Side-chain replacements in a nanobody designed against a Photobacterium angustum winged helix-turn-helix protein

The starting design was a 119-residue nanobody (VHH) modelled against a winged helix-turn-helix domain-containing protein from Photobacterium angustum. Every structure and binding outcome described here was computed, and none was measured. Residues are numbered sequentially along each chain, without an antibody numbering scheme.

Target sequence: MLNNYRIKNVTFCSNRAVLSNGEQQQELNFTEAKLLEILLSKVNETVLKETLKEFAWQHTVVTDSSLTKSIAKLRKALVFFFRG

Starting design: QVQLVESGGGLVQAGGSLRLSCAASGYTDSIVFVGWYRQAPGKERELVAGINDVPDRIYYADSVKGRFTISRDNAKNTVYLQMNSLKPEDTAVYYCAAASILDLVSKYWGQGTQVTVSS

The two are predicted to dock like this:
């Protein structure tokens, strides 16, 4: 996996869990950063919920609600930059 | 919140060409992948060609390399698939799909356009 991903004009640093456009930053927690990383690496695929849970929580058993909440937090950070 | 509309399908003789268009509307600033898939009767949908923005790369299935070209006109929010040297085995419904950075767990799909290649 790369350390830096360019998403349009936004840089995602996976090791630091930071989104930046050069002037503004959003910090992600570890789980959110891992979710973004796997989803970007598999953008042309359908990613199963079980795959997301395993990668982001390092094989810890988690609920679908925890996954949904983390996806929502990640989306909120991304909306700051992309106005979707 | 992204809508995709395909056009350009039709009936063509083997060896001929078609150009498919996929026009995107809605919240397109967040699109990080657009690709063309195809599905023949009784078969699974397969990715034929795609444009990734993260990482920046173009993909082609082995069965279409050298014959198909994917391209994008950002001013028109449109992705094209130029299909040359068409073969009967290219007959399928062709679908445009897009992934948004805001909705990476699923894709937006167009309605599909039929391509039929006669021998």
């Amino acid at each position: 996996m790369l350390n830096n991903y360019r998403i349009k004009n936004v840089t995602f640093c996976s090791n630091r869990a930071v989104l930046s456009n050069g002037e503004q930053q959003q910090e992600l927690n570890f789980t959110e950063a891992k979710l973004l990383e796997i989803l970007l690496s598999k953008v042309n695929e359908t990613v199963l919920k079980e795959t997301l849970k395993e990668f982001a929580w390092q094989h810890t058993v988690v609920t679908d609600s925890s996954l949904t909440k983390s996806i929502a937090k990640l989306r909120k950070a991304l909306v700051f930059f992309f106005r979707g | 919140q992204v809508q995709l509309v395909e056009s350009g399908g039709g009936l063509v003789q083997a060896g001929g060409s078609l150009r498919l268009s996929c026009a995107a509307s809605g919240y397109t600033d967040s699109i990080v992948f657009v690709g063309w898939y195809r599905q023949a009767p009784g078969k699974e949908r397969e990715l034929v060609a795609g444009i990734n923005d993260v990482p920046d790369r173009i993909y082609y299935a082995d069965s279409v390399k050298g014959r198909f070209t994917i391209s994008r006109d950002n001013a028109k929010n449109t992705v094209y698939l130029q299909m040359n040297s068409l073969k009967p085995e290219d007959t399928a419904v062709y679908y445009c799909a897009a992934a948004s950075i805001l909705d990476l767990v699923s894709k937006y799909w167009g309605q599909g356009t039929q391509v039929t290649v006669s021998s």

The binder's CDR3 lay against a hydrophobic surface: I101, L102 and L104 together covered target I7, L39, L40, L78, V79 and F82, while D103 paired with target R75. Binder F33, Y37, L47 and K107 gathered around the target loop containing V43, N44 and E45. In CDR2, V54 rested on target Y5, I7 and L40, and D53 formed a salt bridge with target K8.

The first mutant changed A to K at position 99, in CDR3, and its predicted binding outperformed the starting design. Alanine had only grazed target V43. Lysine lay against it and hydrogen-bonded to the backbone of V43 and E45, suggesting that a long side chain ending in an amine suited this loop's carbonyls. Binder K107 also gained a hydrogen bond to target T46. This mutant became the running best.

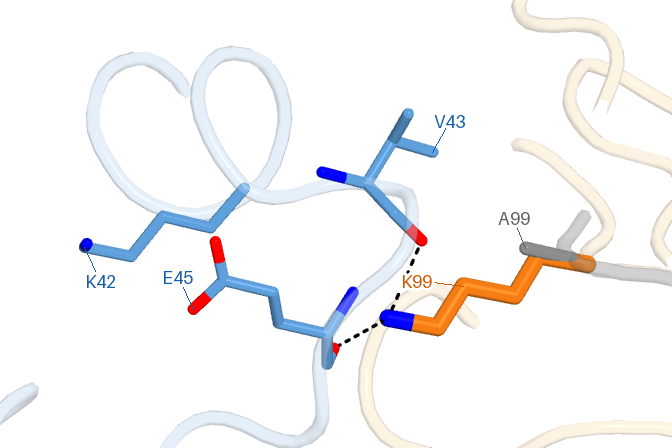
A to K at position 99 beside target K42, V43 and E45, with the old side chain gray, the new one orange and target residues blue. Each close-up shows one of several predicted models, with close polar atoms joined by dashes; the discussion ignores those that don't recur across predictions.

With K to Q at position 107, in CDR3, the binder was predicted to hold the target about as firmly. Glutamine lost the hydrogen bond to target T46 and found no lasting partner, so that bond seemed to contribute little. Lysine stayed.

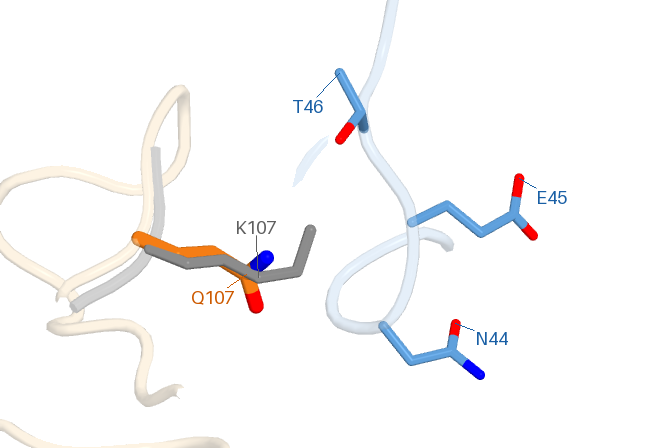
K to Q at position 107 near target N44, E45 and T46.

The next mutant combined P to Y at position 55, V to L at position 105 and K to L at position 107, which in this model left the binder better at binding. In CDR2, Y55 rested on target Y5, whereas proline had touched L2. In CDR3, L105 exchanged contact with target L39 for L52 and a backbone-to-backbone hydrogen bond with V47. L107 traded the T46 bond for packing against target N44 and E45. Binder D56 also gained a salt bridge with target R6. No single replacement could be credited, and all three entered the running best.

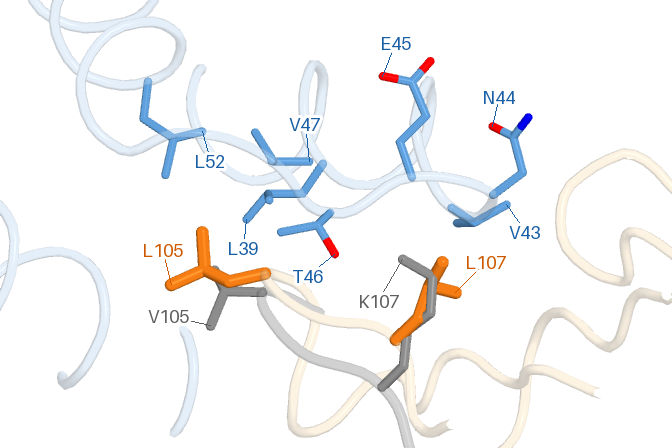
V to L at position 105 and K to L at position 107, with target L39, V43 through V47, and L52.

For I to V at position 31, in CDR1, predicted binding paralleled the running best. Both residues hydrogen-bonded to target K8 through their own backbone, which plausibly made the missing methyl group unimportant. The replacement was not kept.

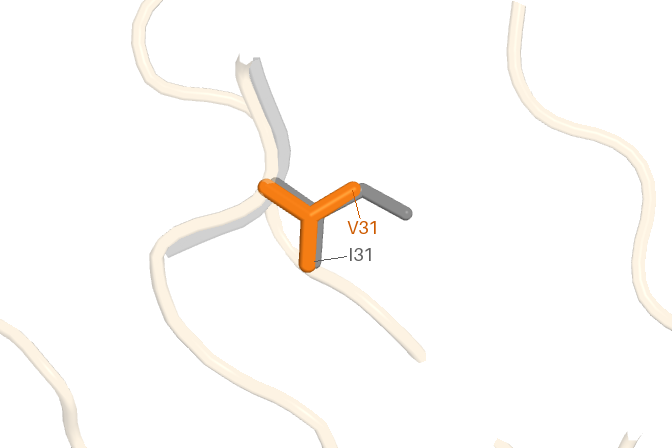
I to V at position 31, with no target residue near enough to show.

With R to K at position 57, in CDR2, the modelled binder held the target about as firmly. Neither basic side chain engaged the target consistently, and arginine remained.

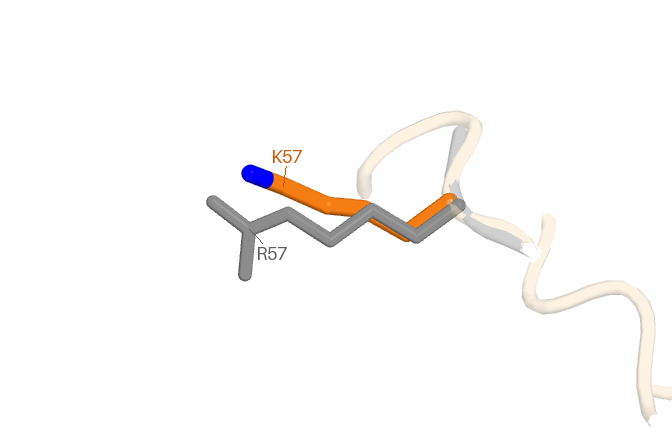
R to K at position 57, with no target residue within drawing range.

In this model, L to R at position 107 left binding essentially unchanged. Arginine gave up packing on target N44 and E45 for a hydrogen bond to T46. Binder Y37 and L47 lost their contacts with N44, while V54 and K99 gained contacts with V43. These shifts may have offset each other, and leucine stayed.

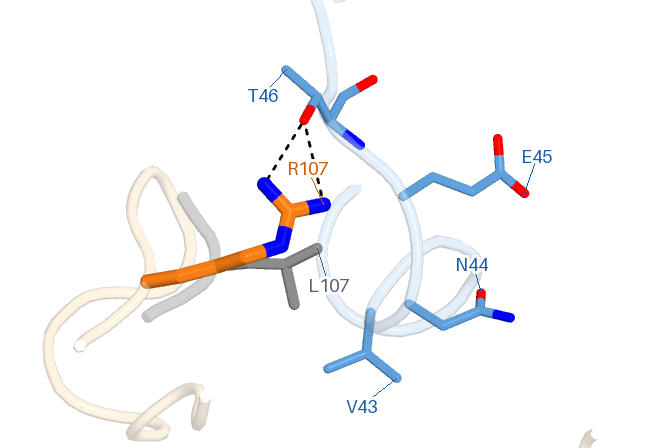
L to R at position 107 beside target V43, N44, E45 and T46.

A mutant carrying V to I at position 54, L to F at position 104 and L to V at position 107 was predicted to underperform the running best by a wide margin. I54 added target Y5 and V43 to its L40 contact, and F104 reached beyond L39 to I71, L74 and L78. The shorter V107 lost hold of the target, and the binder's Y37 and L105 hydrogen bonds and D56 salt bridge disappeared. The added bulk may have shifted the binder, but the effects could not be separated. None was retained.

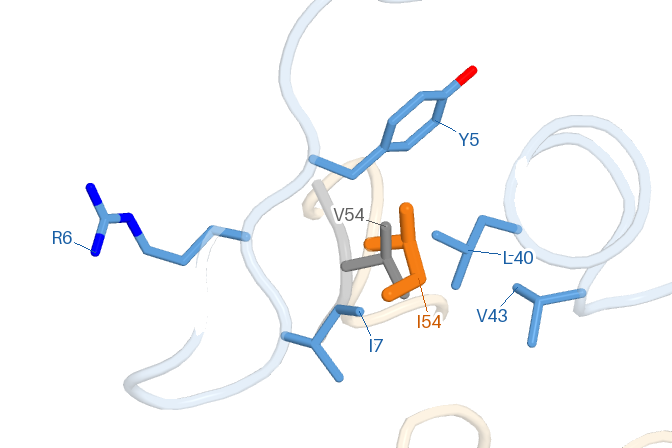
V to I at position 54 among target Y5, R6, I7, L40 and V43.

With V to Y at position 32, F to H at position 33 and L to Y at position 105, the binder was expected to hold the target far less firmly. In CDR1, Y32 pressed on target I7, L40 and V43, where valine had made only glancing contacts. H33 kept phenylalanine's partners and added a hydrogen bond to target N44. Y105 kept the V47 bond and L52 contact and also reached target I71. These mostly added contacts did not explain the decline, and the mutant was dropped.

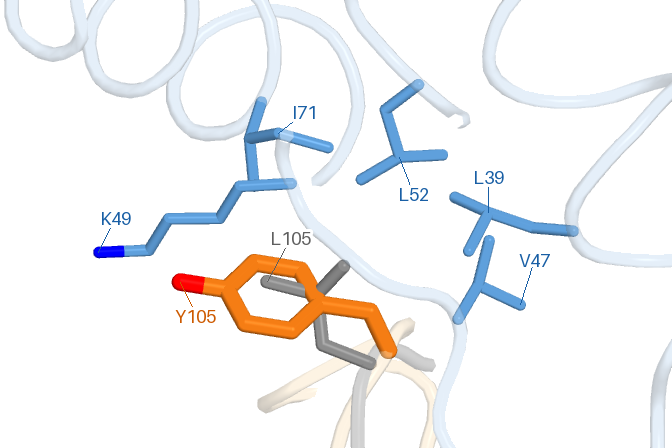
L to Y at position 105 near target L39, V47, K49, L52 and I71.

In this model, K to R at position 99, L to G at position 105 and L to K at position 107 together made binding much worse. R99 still bonded to the target loop's backbone, but G105 lost both target V47 and L52, and K107 only brushed N44 and T46. Glycine may have loosened CDR3, although it was not tested alone. The set was discarded.

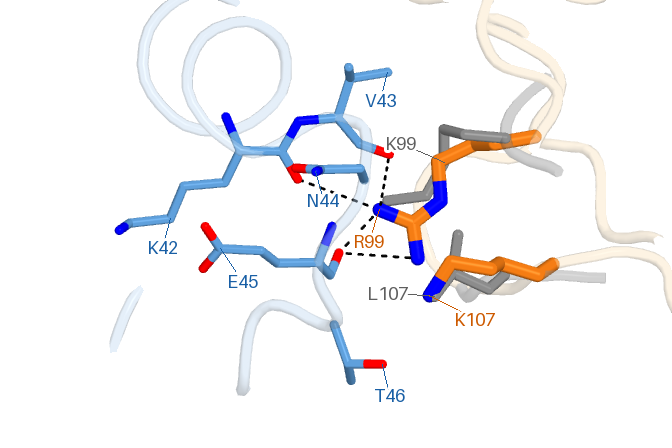
K to R at position 99 and L to K at position 107 along target K42 through T46.

For V to F at position 54, computed binding underperformed the running best. The ring extended valine's contact with target L40 to Y5, I7 and V43. Touching more residues did not help, possibly because the site favored a compact side chain. Valine stayed.

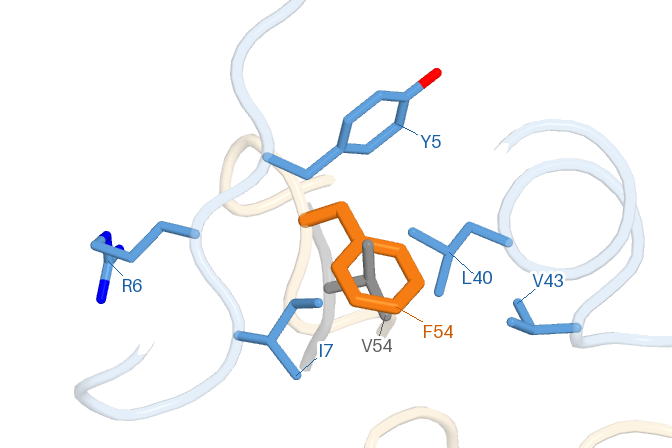
V to F at position 54 among target Y5, R6, I7, L40 and V43.

With F to L at position 33, the predicted hold on the target was much weaker. Leucine still met target V43 and N44, but binder Y37 and L47 lost N44, and D56 lost target R6. A flat aromatic face may have seated this loop better than a branched chain could. Phenylalanine was retained.

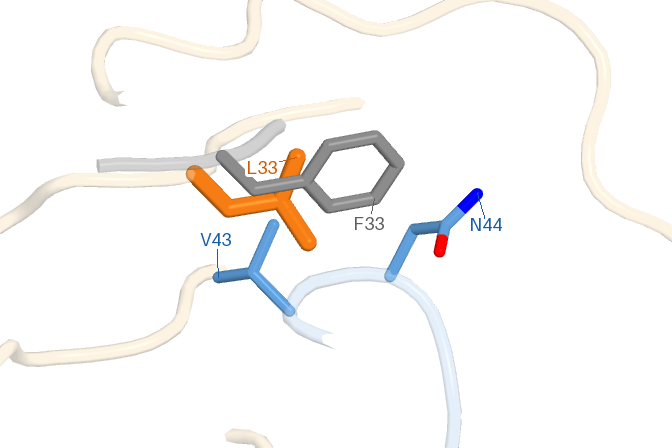
F to L at position 33 against target V43 and N44.

In this model, L to Y at position 107 left the binder about as good at binding. In place of leucine's packing, tyrosine hydrogen-bonded to the backbone of target V43, N44 and E45. Losses elsewhere, including the bond from binder L105 to target V47, may have cancelled any gain. It was not adopted.

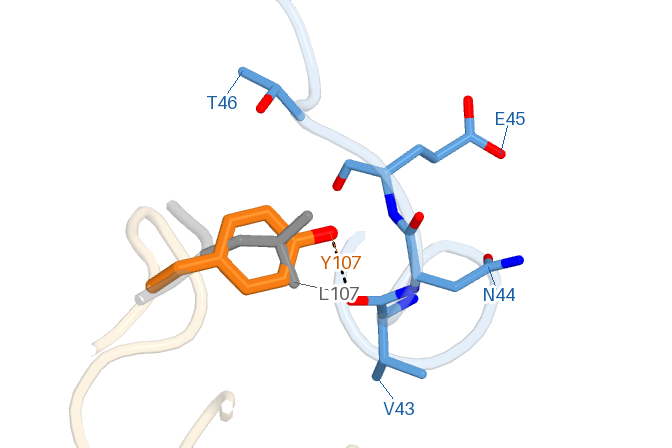
L to Y at position 107 beside target V43, N44, E45 and T46.

For F to W at position 33, predicted binding was on a par with the running best. Tryptophan covered the same target residues, V43 and N44, consistent with a preference for a large aromatic ring. The running best was unchanged.

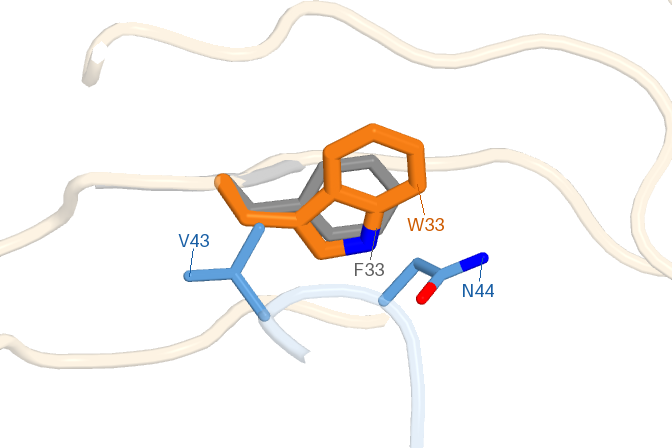
F to W at position 33 against target V43 and N44.

With Y to W at position 27, in CDR1, the modelled binder held on about as firmly. Contact with the target's terminal G84 vanished, as did the salt bridge from binder D56 to target R6, suggesting that neither was essential. Tyrosine stayed.

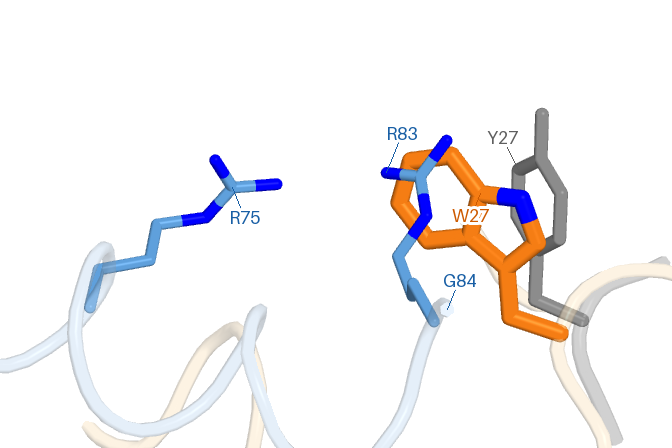
Y to W at position 27 near target R75, R83 and G84.

In this model, L to N at position 105 made the binder worse at binding. Asparagine still hydrogen-bonded to the backbone of target V47, but lay against L39 instead of L52. A polar amide was probably a poor match for these nonpolar neighbors, and it was not kept.

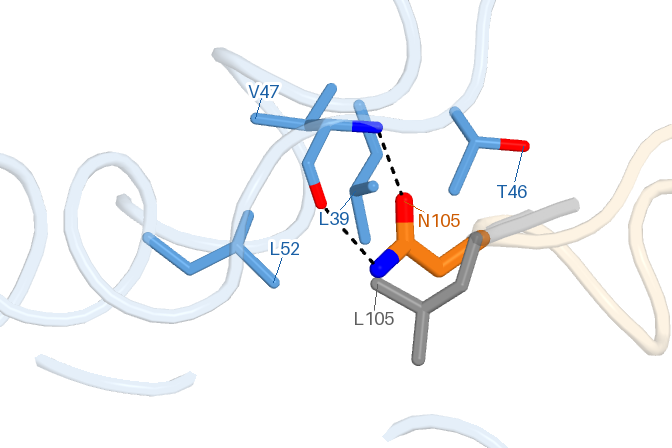
L to N at position 105 with target L39, T46, V47 and L52.

For L to V at position 105, which restored the starting residue, predicted binding outperformed the running best. Valine gave up target L52 but kept the backbone pairing with V47. Binder L107 gained a backbone hydrogen bond to target T46, and K99 gained a bond to the backbone of K42. Valine favors extended backbones and may have aligned CDR3 more closely with the loop. This mutant became the running best.

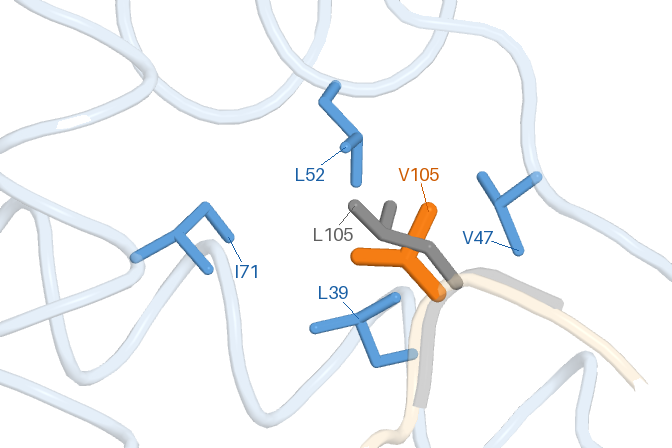
L to V at position 105 with target L39, V47, L52 and I71.

With L to Q at position 107, the binder was predicted to hold the target far less firmly. Glutamine lost leucine's contacts with target N44, E45 and T46, while binder Y37 and L47 lost N44 and K99 lost K42. Glutamine had earlier matched lysine here, so the cost probably reflected the contacts that had since formed around leucine. L107 stayed.

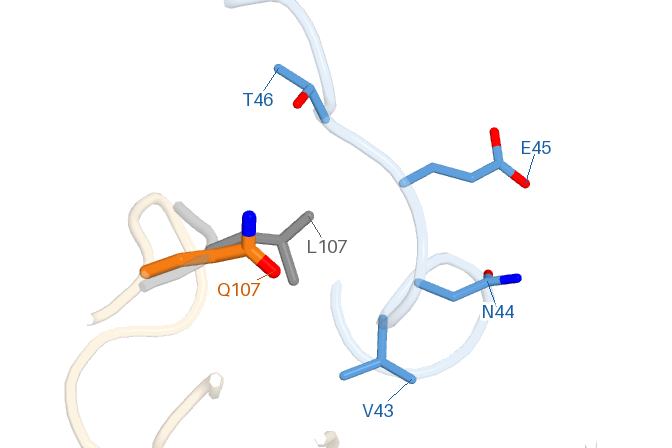
L to Q at position 107 beside target V43, N44, E45 and T46.

In this model, V to H at position 105 weakened binding. The backbone pairing with target V47 survived, but binder L107 lost its bond to T46. The larger, more polar ring may have disturbed the neighboring backbone, and valine was retained.

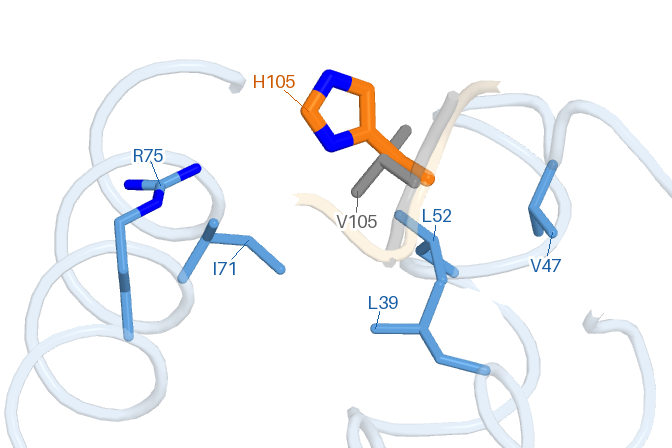
V to H at position 105 with target L39, V47, L52, I71 and R75.

A mutant combining Y to W at position 27, K to Y at position 99 and L to Y at position 107 was predicted to underperform the running best. Neither residue at position 27 engaged the target steadily. Y99 still lay on target V43 but lacked lysine's hydrogen bonds to K42, V43 and E45. Y107 bonded to the loop backbone, but the contact with target T46 went, as did the pairing of binder V105 with V47. The other two replacements had each been neutral in an earlier background, which pointed to the loss of lysine without proving it. The mutant was set aside.

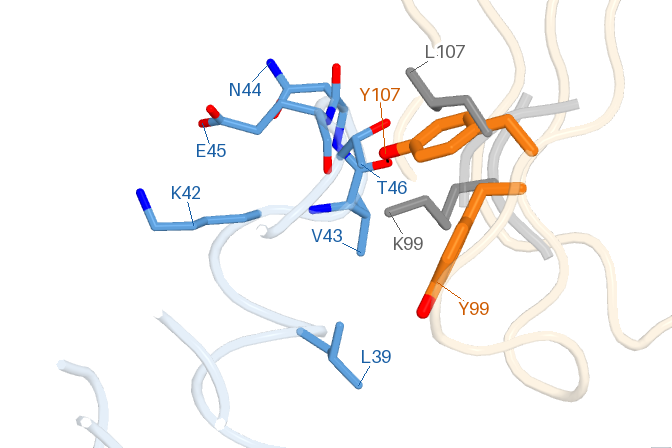
K to Y at position 99 and L to Y at position 107, with target L39 and K42 through T46.

The best design overall carried three replacements relative to the start: P to Y at position 55, A to K at position 99 and K to L at position 107. Its predicted binding was far better than the starting design's, and its interface was modelled with confidence.

Final design: QVQLVESGGGLVQAGGSLRLSCAASGYTDSIVFVGWYRQAPGKERELVAGINDVYDRIYYADSVKGRFTISRDNAKNTVYLQMNSLKPEDTAVYYCAAKSILDLVSLYWGQGTQVTVSS

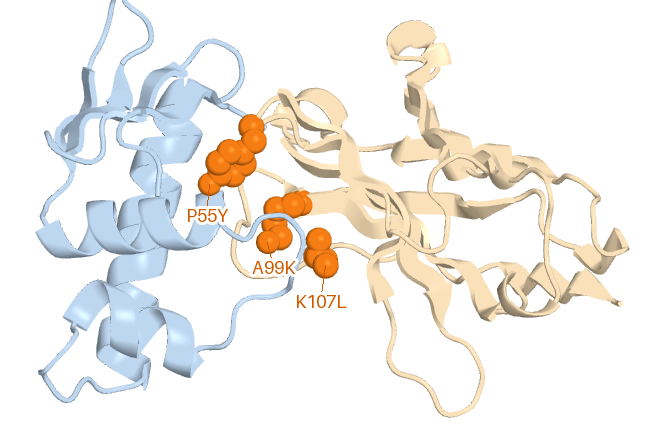
The whole final complex, with the target pale blue, the binder pale orange and side chains that differ from the start as orange spheres.

The predictions favored a binder that followed the target loop from K42 to V47 closely. On the binder, this meant lysine at position 99 to bond to the loop backbone, phenylalanine or tryptophan at 33 against V43 and N44, and compact, nonpolar valine at 105, its backbone paired with V47. Leucine at 107 completed this edge, although arginine and tyrosine had matched it while position 105 held leucine. Framework Y37 and L47 also met target N44.

Binder I101, L102 and L104 covered the hydrophobic surface, V54 sat on target L40, Y55 touched L2 and D53 paired with K8, although of these only V54 was varied alone. Binder positions 27, 31 and 57 tolerated conservative replacements. The predictions argued against leucine at 33, phenylalanine at 54, asparagine or histidine at 105, and glutamine in place of leucine at 107. Larger side chains that merely touched more of the target brought no reliable predicted gain.